A nanobody against a DZANK-type domain

The starting design was a nanobody that set all three CDR loops against a DZANK-type domain-containing protein from a Chloroflexota bacterium. Every structure and verdict here reflects a computed view of the interface rather than an experiment.

Target: MQTCTICNALSPDTATHCVNCQSDLREYSSTSVALKRFRSNPRVKYVRITVAHNCCPACREREGAYSKDDAPRLPVEGCSSQHGCRCFYQPFLEDLYP

Starting nanobody: EVQLQASGGGLVQPGGSLRLSCAASGITGEIYMESWYRQAPGKQREVVATIISDGITNYQDSVEGRFTISRDMAKNTVYLQMNSLKPEDTAVYFCNAFVFDDYLTHYWGQGTQVTVSS

Co-folded model of the target and the binder:
């Protein structure tokens, strides 16, 4: 599911626009806003895609650390989870990456 | 002056329960992510549970099913309910918030000791 940062409504992973307010989710979903903010700040060097304990195979393949500019978008394309992708970006500052 | 105040630690027997609290003050932006970390003596600090702004939660495999992270938006407080505690859960527990403010960084609370011993 995608959360709209404008109205807080949930939309399916496949939606391009919020089902409630029609905002562009590639711009205004919680995951899109978070990634954009991480990419725009030089203190953030890496993001981790964190997956749920019982995530689907597509999400499992996306788990890991990425440079912020190479991180794939969320929700994970092809996610087969019953309630949609539950992955999120975890930011890492330069001094926190082991 | 962002401040996180962690509390609720203590000594408990194996199988027991504790509830940790982390009260936040001085927050000037949207909180993106709140986490509980723990650090045992001689070990690296590790993330145990996370809740993000849209309500998604995530847990370390070793605590899945036993620990529950939750928040009270009205109190700006995050909780960690710890059930079925084991000796390997013994650690100092720290709360953490990542805030979309001018600093775009993690804020840390003081640690609270949890000891699980017979």
């Amino acid at each position: 599911m995608q959360t709209c940062t404008i109205c807080n409504a949930l939309s399916p992973d496949t939606a391009t626009h919020c089902v409630n307010c029609q905002s562009d989710l590639r711009e205004y979903s919680s995951t899109s806003v978070a990634l954009k903010r991480f990419r725009s700040n030089p203190r953030v060097k890496y993001v981790r895609i964190t997956v749920a304990h019982n995530c689907c195979p597509a999400c499992r393949e996306r788990e890991g650390a990425y440079s912020k500019d190479d991180a794939p978008r969320l929700p994970v394309e092809g996610c087969s989870s019953q309630h949609g992708c539950r992955c999120f970006y975890q930011p890492f500052l330069e001094d926190l990456y082991p | 002056e962002v401040q996180l105040q962690a509390s609720g630690g203590g000594l408990v027997q194996p199988g027991g329960s504790l509830r940790l609290s982390c009260a936040a003050s001085g927050i000037t932006g949207e909180i993106y992510m709140e986490s509980w970390y723990r650090q045992a003596p001689g070990k690296q600090r590790e993330v145990v549970a996370t809740i993000i702004s849209d309500g998604i939660t995530n847990y370390q495999d070793s605590v899945e099913g036993r620990f529950t992270i939750s928040r009270d938006m009205a109190k700006n407080t995050v909780y960690l309910q710890m059930n079925s505690l084991k000796p390997e859960d013994t650690a100092v527990y720290f709360c953490n918030a990542f805030v979309f403010d001018d600093y775009l960084t993690h804020y840390w609370g003081q640690g609270t000791q949890v000891t699980v011993s017979s």

Numbering runs sequentially along each chain, without an antibody scheme. In CDR1, binder Tyr32 lay against target Ala34 and Phe38 and hydrogen-bonded to the Tyr89 backbone. CDR2 gathered around target Phe88, while CDR3 reached from the helix bearing target Arg37 and Phe38 across to Pro91. Each variant was made from the incumbent, the best design so far. Throughout, mutated residues belong to the binder and the residues they touch belong to the target.

1. I52M/F100L changed Ile52, which rested on Phe88, and Phe100, which covered Ala34, Arg37 and Phe38. Modeling suggested that the binder lost affinity. Met52 still met Phe88, but Leu100 packed only on Phe38, adding a backbone hydrogen bond to Arg37, and binder Thr50 left Phe88. Leucine may cover the helix less well than a ring, though either mutation could have been responsible.

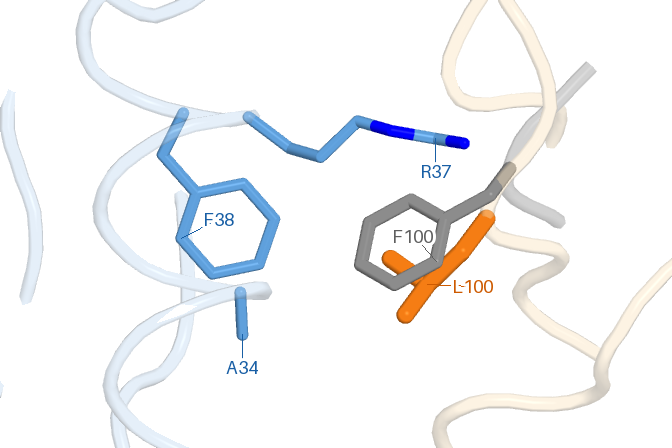
F100L beside target Ala34, Arg37 and Phe38, with the old side chain gray, the new one orange and target residues blue. Here and below, any dashes link polar atoms that lie close in one sampled model; some don't hold up in repeat predictions, and the text doesn't count them.

2. H106A replaced a CDR3 histidine that only grazed Pro91 and Leu96. The variant was predicted to outperform the incumbent and took its place. Ala106 merely brushed Leu93, but neighboring contacts rearranged, with binder Phe98 gaining target Leu93 and losing Phe38. Removing a bulky, polar ring probably let the loop settle against this hydrophobic patch.

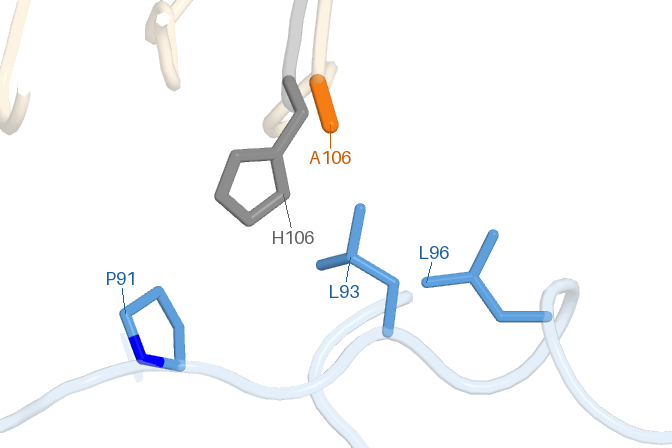
H106A with target Pro91, Leu93 and Leu96.

3. T50W enlarged a CDR2 threonine that packed on Phe88. The modeled complex bound less tightly than the incumbent's. Trp50 touched both Phe88 and the target's own Thr50, and binder Thr57 gained a backbone hydrogen bond to target Arg86, but binder Tyr103 lost target Asn41 and Pro42. The indole may have improved local coverage at the expense of CDR3's seating.

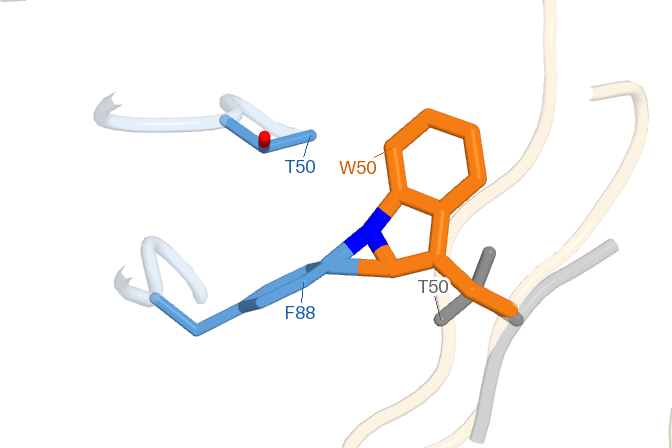
T50W with target Thr50 and Phe88.

4. F98M/F100M/Y103L/L104A altered four CDR3 residues. Phe98 had touched Pro91 and Leu93; Phe100, Arg37 and Phe38; Tyr103, Asn41 through Arg43; and Leu104, Phe38, Arg43, Pro91 and Leu93. Introducing the set was predicted to lower binding. The methionines kept their predecessors' partners, but Leu103 retained only Arg43 and Ala104 only Leu93. Thinner packing at these two positions was a plausible cause, although no mutation was isolated.

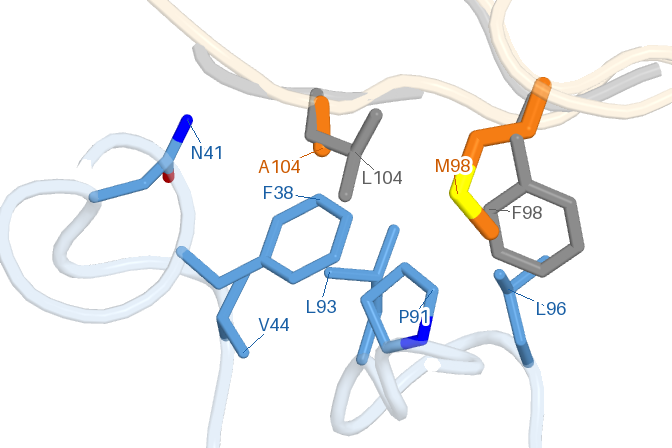
L104A and F98M with target Phe38, Pro91, Leu93 and Leu96.

5. F98L on its own changed the ring that lay on Pro91 and Leu93. Modeling suggested a gain in affinity, and the variant became the incumbent. Leu98 packed only on Pro91, yet binder Met33 now reached target Leu96, and framework Tyr37 hydrogen-bonded to the backbone of that same leucine. The smaller side chain apparently allowed the target's C-terminal segment to approach the nanobody body.

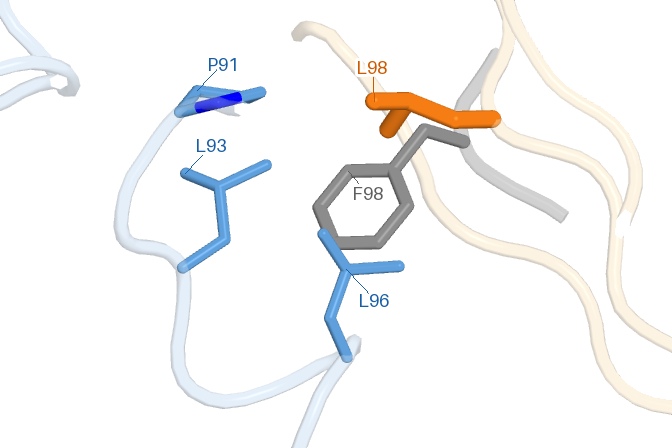
F98L with target Pro91, Leu93 and Leu96.

6. L98F/F100L/Y103F/T105S changed Leu98 on Pro91, Phe100 on the helix, and Tyr103 and Thr105, respectively backbone-bonded to and grazing Arg43. In the prediction it fell far behind the incumbent. Phe98 touched Pro91, Leu93 and Leu96, but binder Met33 and Tyr37 both lost target Leu96. Leu100 again packed only on Phe38, and binder Glu30 lost its salt bridge to Arg37. Undoing F98L probably contributed, alongside the reduced helix coverage.

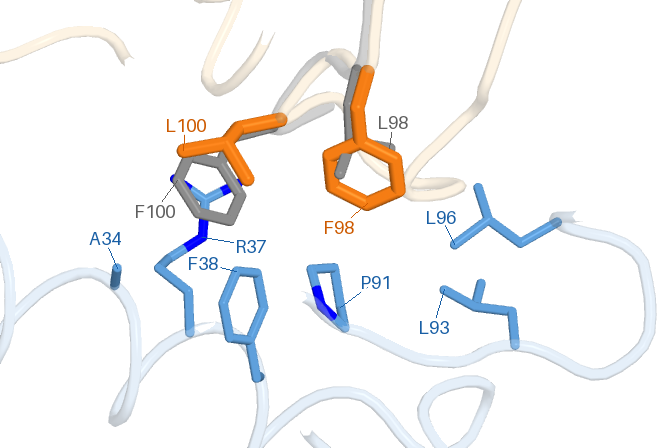
L98F and F100L with target Ala34, Arg37, Phe38, Pro91, Leu93 and Leu96.

7. E30T/S53D/I56N/D102E replaced Glu30, salt-bridged to Arg37; Ser53, with no steady partner; Ile56, on Arg86 and Phe88; and Asp102, which skimmed Asn41. The complex was predicted to bind more tightly, and all four mutations were carried forward. Asp53 took over hydrogen bonding to Ser30 from binder Asp54, while Asn56 kept the isoleucine's packing and added a hydrogen bond to the Arg86 backbone. Thr30 and Glu102 made no lasting contact. The polar CDR2 contacts may have explained the gain, and the salt bridge seemed dispensable.

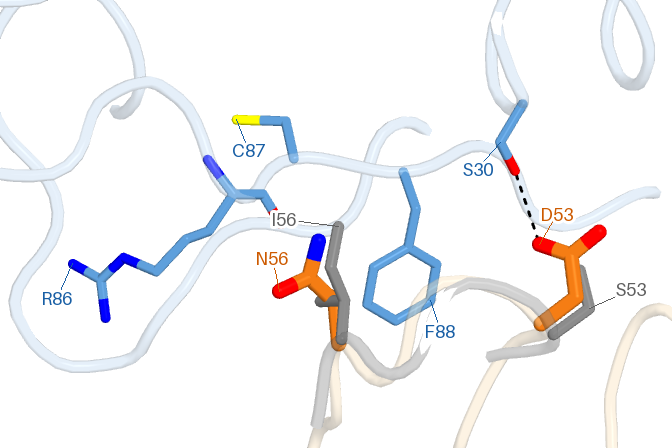
I56N and S53D with target Ser30, Arg86, Cys87 and Phe88.

8. N56S/L98I shortened the asparagine that engaged Arg86 and Phe88 and moved the branch point of the leucine on Pro91. Introducing the pair was predicted to lower binding sharply. Ser56 kept only Phe88. Ile98 touched Pro91, Leu93 and Leu96, but the hydrogen bond from binder Tyr37 to target Leu96 disappeared. Serine was probably too short to reach the Arg86 backbone, and isoleucine may have held the C-terminal segment away from the framework.

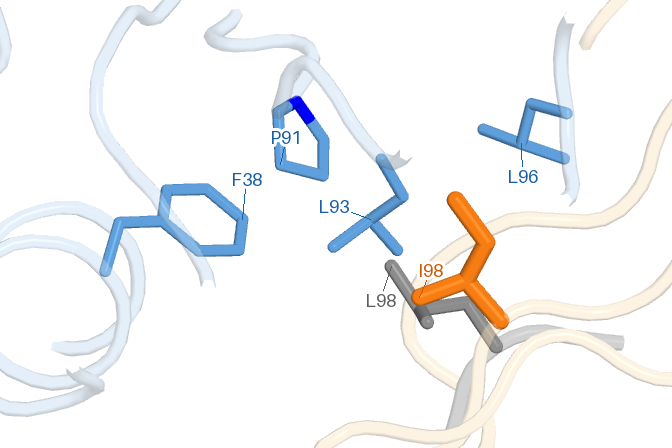
L98I with target Phe38, Pro91, Leu93 and Leu96.

9. T50R/I52F/L98W/F100G replaced two residues on Phe88, the leucine on Pro91 and the ring over Ala34, Arg37 and Phe38. Modeling suggested a severe loss of affinity. The variant could not be placed reliably, so no new contacts could be read. Three larger side chains may have crowded the interface while glycine left the helix uncovered.

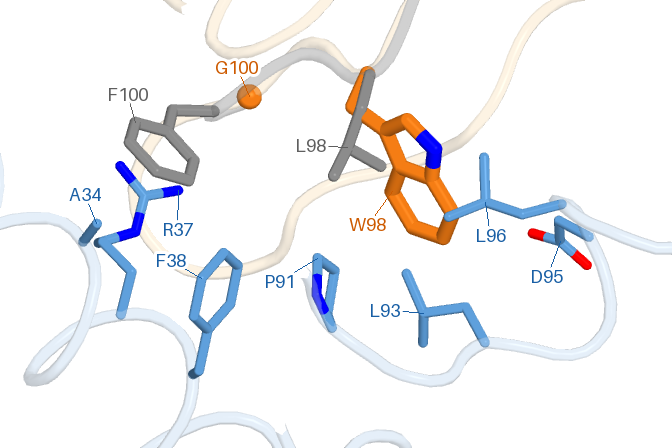
L98W and F100G, laid onto the earlier design's pose, with target Ala34, Arg37, Phe38, Pro91 and Leu96.

10. N58R lengthened a CDR2 residue that packed on target Thr50 and Phe88. Its predicted standing roughly matched the incumbent's, and it was not kept. Arg58 retained both partners, reached His53 and hydrogen-bonded to the Val51 backbone. However, binder Asp53 and Asn56 lost their hydrogen bonds to target Ser30 and Arg86, so gains and losses may have canceled.

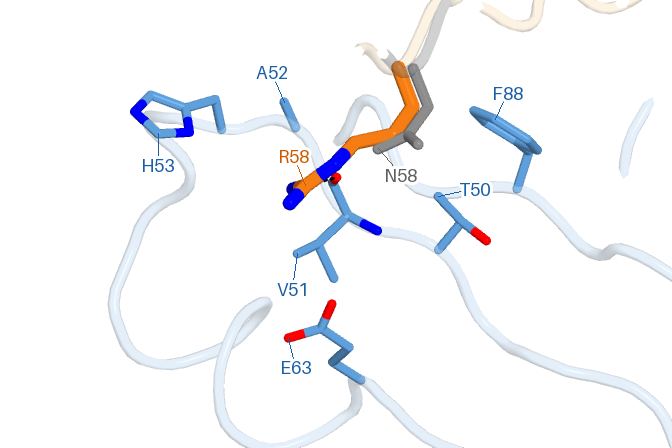
N58R with target Thr50, Val51, His53 and Phe88.

11. L98V/D101Q/L104S/A106L changed Leu98 on Pro91; Asp101, backbone-bonded to Arg37; Leu104, on Phe38, Asn41, Arg43 and Leu93; and Ala106, by then on Asp95 and Leu96. The modeled complex bound much less tightly. The pose shifted, with Val98 on Phe38 and Pro91, Leu106 on Leu93 and Tyr97, and Gln101 and Ser104 hardly engaged. Binder Tyr37 and Asn56 lost their bonds to the target backbone. Stripping hydrophobic bulk from position 104 while adding it at 106 may have unseated the loop.

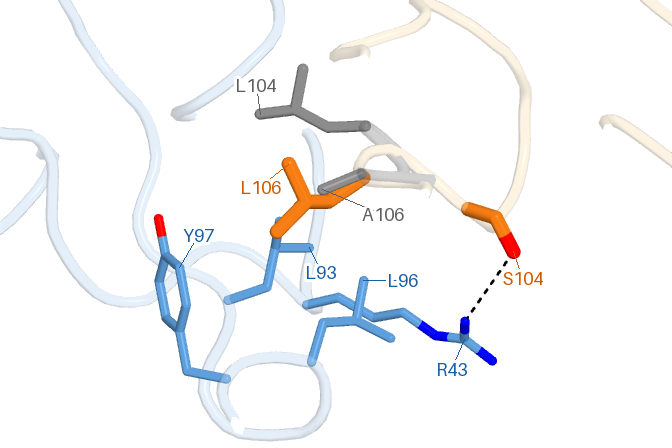
L104S and A106L, with the old binder laid onto the new pose, beside target Arg43, Leu93, Leu96 and Tyr97.

12. I52V/D54S trimmed Ile52 on Phe88 and Asp54 on Thr3. Introducing the pair was predicted to raise binding, and it became the incumbent. Val52 still packed on Phe88, while Ser54 only brushed Thr3 and Ser30. The contacts did not explain the gain, though a less crowded CDR2, or removal of a charge beside binder Asp53, might have helped.

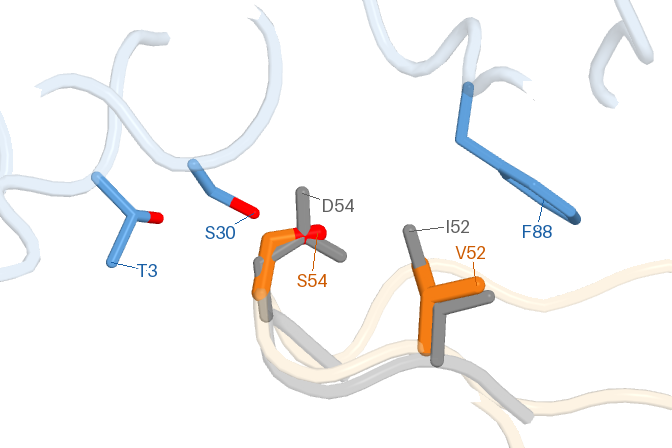
D54S and I52V with target Thr3, Ser30 and Phe88.

13. D53H exchanged the aspartate that hydrogen-bonded to Ser30. Modeling suggested that the binder retained about the same affinity, and the incumbent stayed. The histidine made the same bond, and binder Met33 regained target Leu96. Hydrogen-bonding ability thus appeared to matter more here than negative charge.

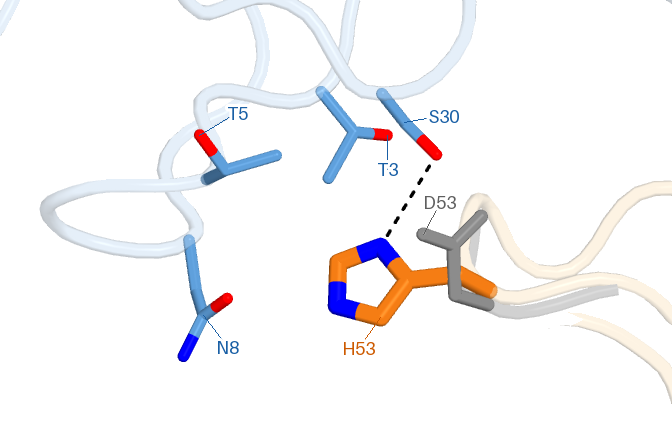
D53H with target Thr3, Thr5, Asn8 and Ser30.

14. V52I/N56T/T57V/A106I changed Val52 on Phe88, Asn56 on Arg86 and Phe88, Thr57 at the fringe of Phe88, and Ala106 on Asp95 and Leu96. The set was predicted to underperform the incumbent. Ile52 and Thr56 kept their packing, but the hydrogen bond to Arg86 was gone and Val57 had no steady partner. Ile106 met Leu93 and Leu96, while binder Tyr37 lost target Leu96 and binder Leu104 lost Arg43 and Leu93. The missing bond and renewed bulk at 106 were both plausible causes.

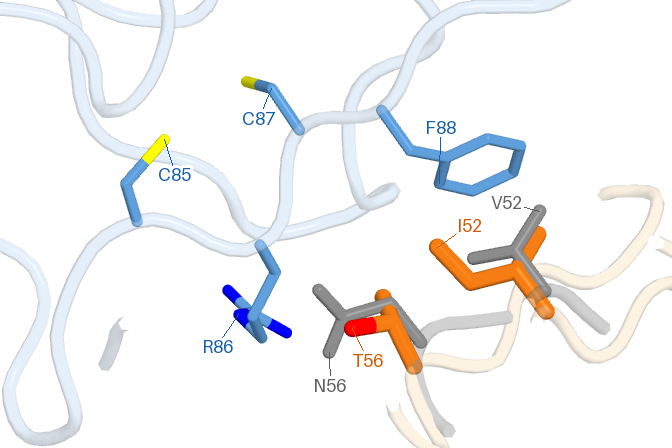
N56T and V52I with target Cys85, Arg86, Cys87 and Phe88.

15. Y32W/V52I enlarged Tyr32, which lay on Ala34 and Phe38 and bonded to the Tyr89 backbone, and Val52 on Phe88. The complex was predicted to bind far less tightly. Both new residues kept the same partners, leaving the drop unexplained by contacts. Isoleucine had occupied position 52 in earlier incumbents, which cast suspicion on the tryptophan's fit without proving it at fault.

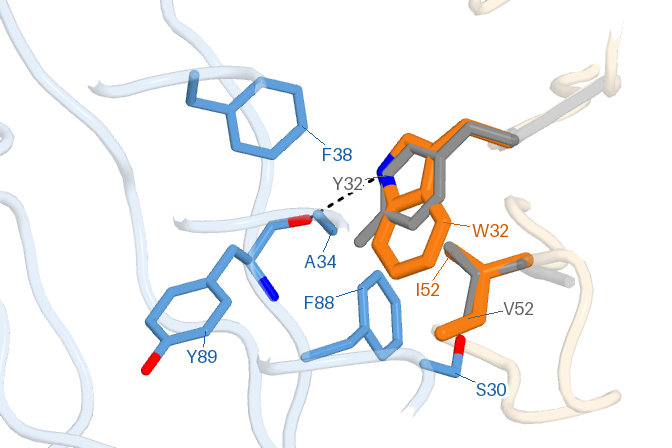
Y32W and V52I with target Ala34, Phe38, Phe88 and Tyr89.

16. Y32K/N96Q/F100M/L104Y replaced Asn96, which grazed Leu96, together with Tyr32, Phe100 and Leu104, all of which packed on Phe38. Introducing the set was predicted to lower binding greatly. No dependable pose emerged. Disturbing three of Phe38's partners at once, and putting a charge among them, probably broke up the hydrophobic center of the interface.

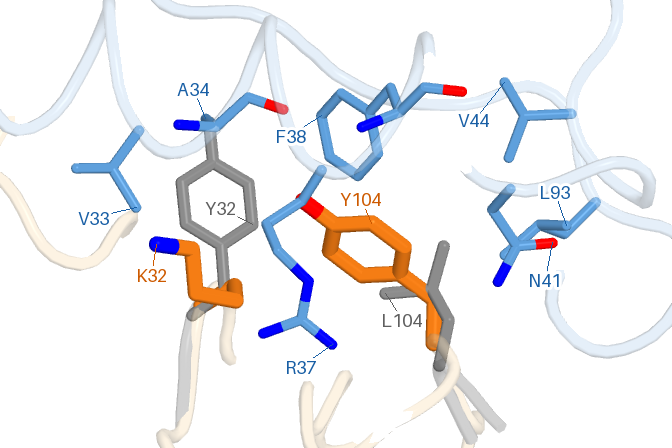
L104Y and Y32K, laid onto the earlier design's pose, with target Ala34, Arg37, Phe38, Asn41 and Leu93.

The best design overall was variant 12, carrying E30T/I52V/S53D/D54S/I56N/F98L/D102E/H106A. It was predicted to bind far better than the start, with a confidently modeled interface.

Final nanobody: EVQLQASGGGLVQPGGSLRLSCAASGITGTIYMESWYRQAPGKQREVVATIVDSGNTNYQDSVEGRFTISRDMAKNTVYLQMNSLKPEDTAVYFCNALVFDEYLTAYWGQGTQVTVSS

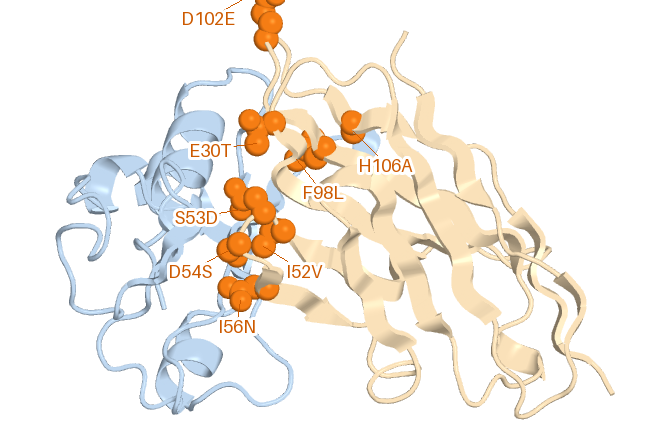
The final complex, with the target pale blue, the binder pale orange and side chains that differ from the start as orange spheres.

The predictions favored a hydrophobic cluster of binder Tyr32, Phe100 and Leu104 around target Phe38, with the tyrosine also bonding to the Tyr89 backbone. Every variant that disturbed this trio fared worse, although always with more than one mutation. Near target Pro91 through Leu96, they favored leucine at binder position 98 and alanine at 106, which seemed to leave room for framework Tyr37 and Trp108 to bond to the backbone of target Leu96 and Asp95.

Around target Phe88, the preferred binder residues were compact Thr50 and Val52, with a small Ser54 nearby, asparagine at 56 to reach the target Arg86 backbone, and aspartate or histidine at 53 to bond to target Ser30. Binder position 58 accepted asparagine or arginine. The predictions argued against extra bulk at binder positions 50, 98 and 106 and, less certainly, against replacing Tyr32 or shrinking residues 56, 100 and 104. A side chain that touched more of this target often did so at the cost of contacts elsewhere.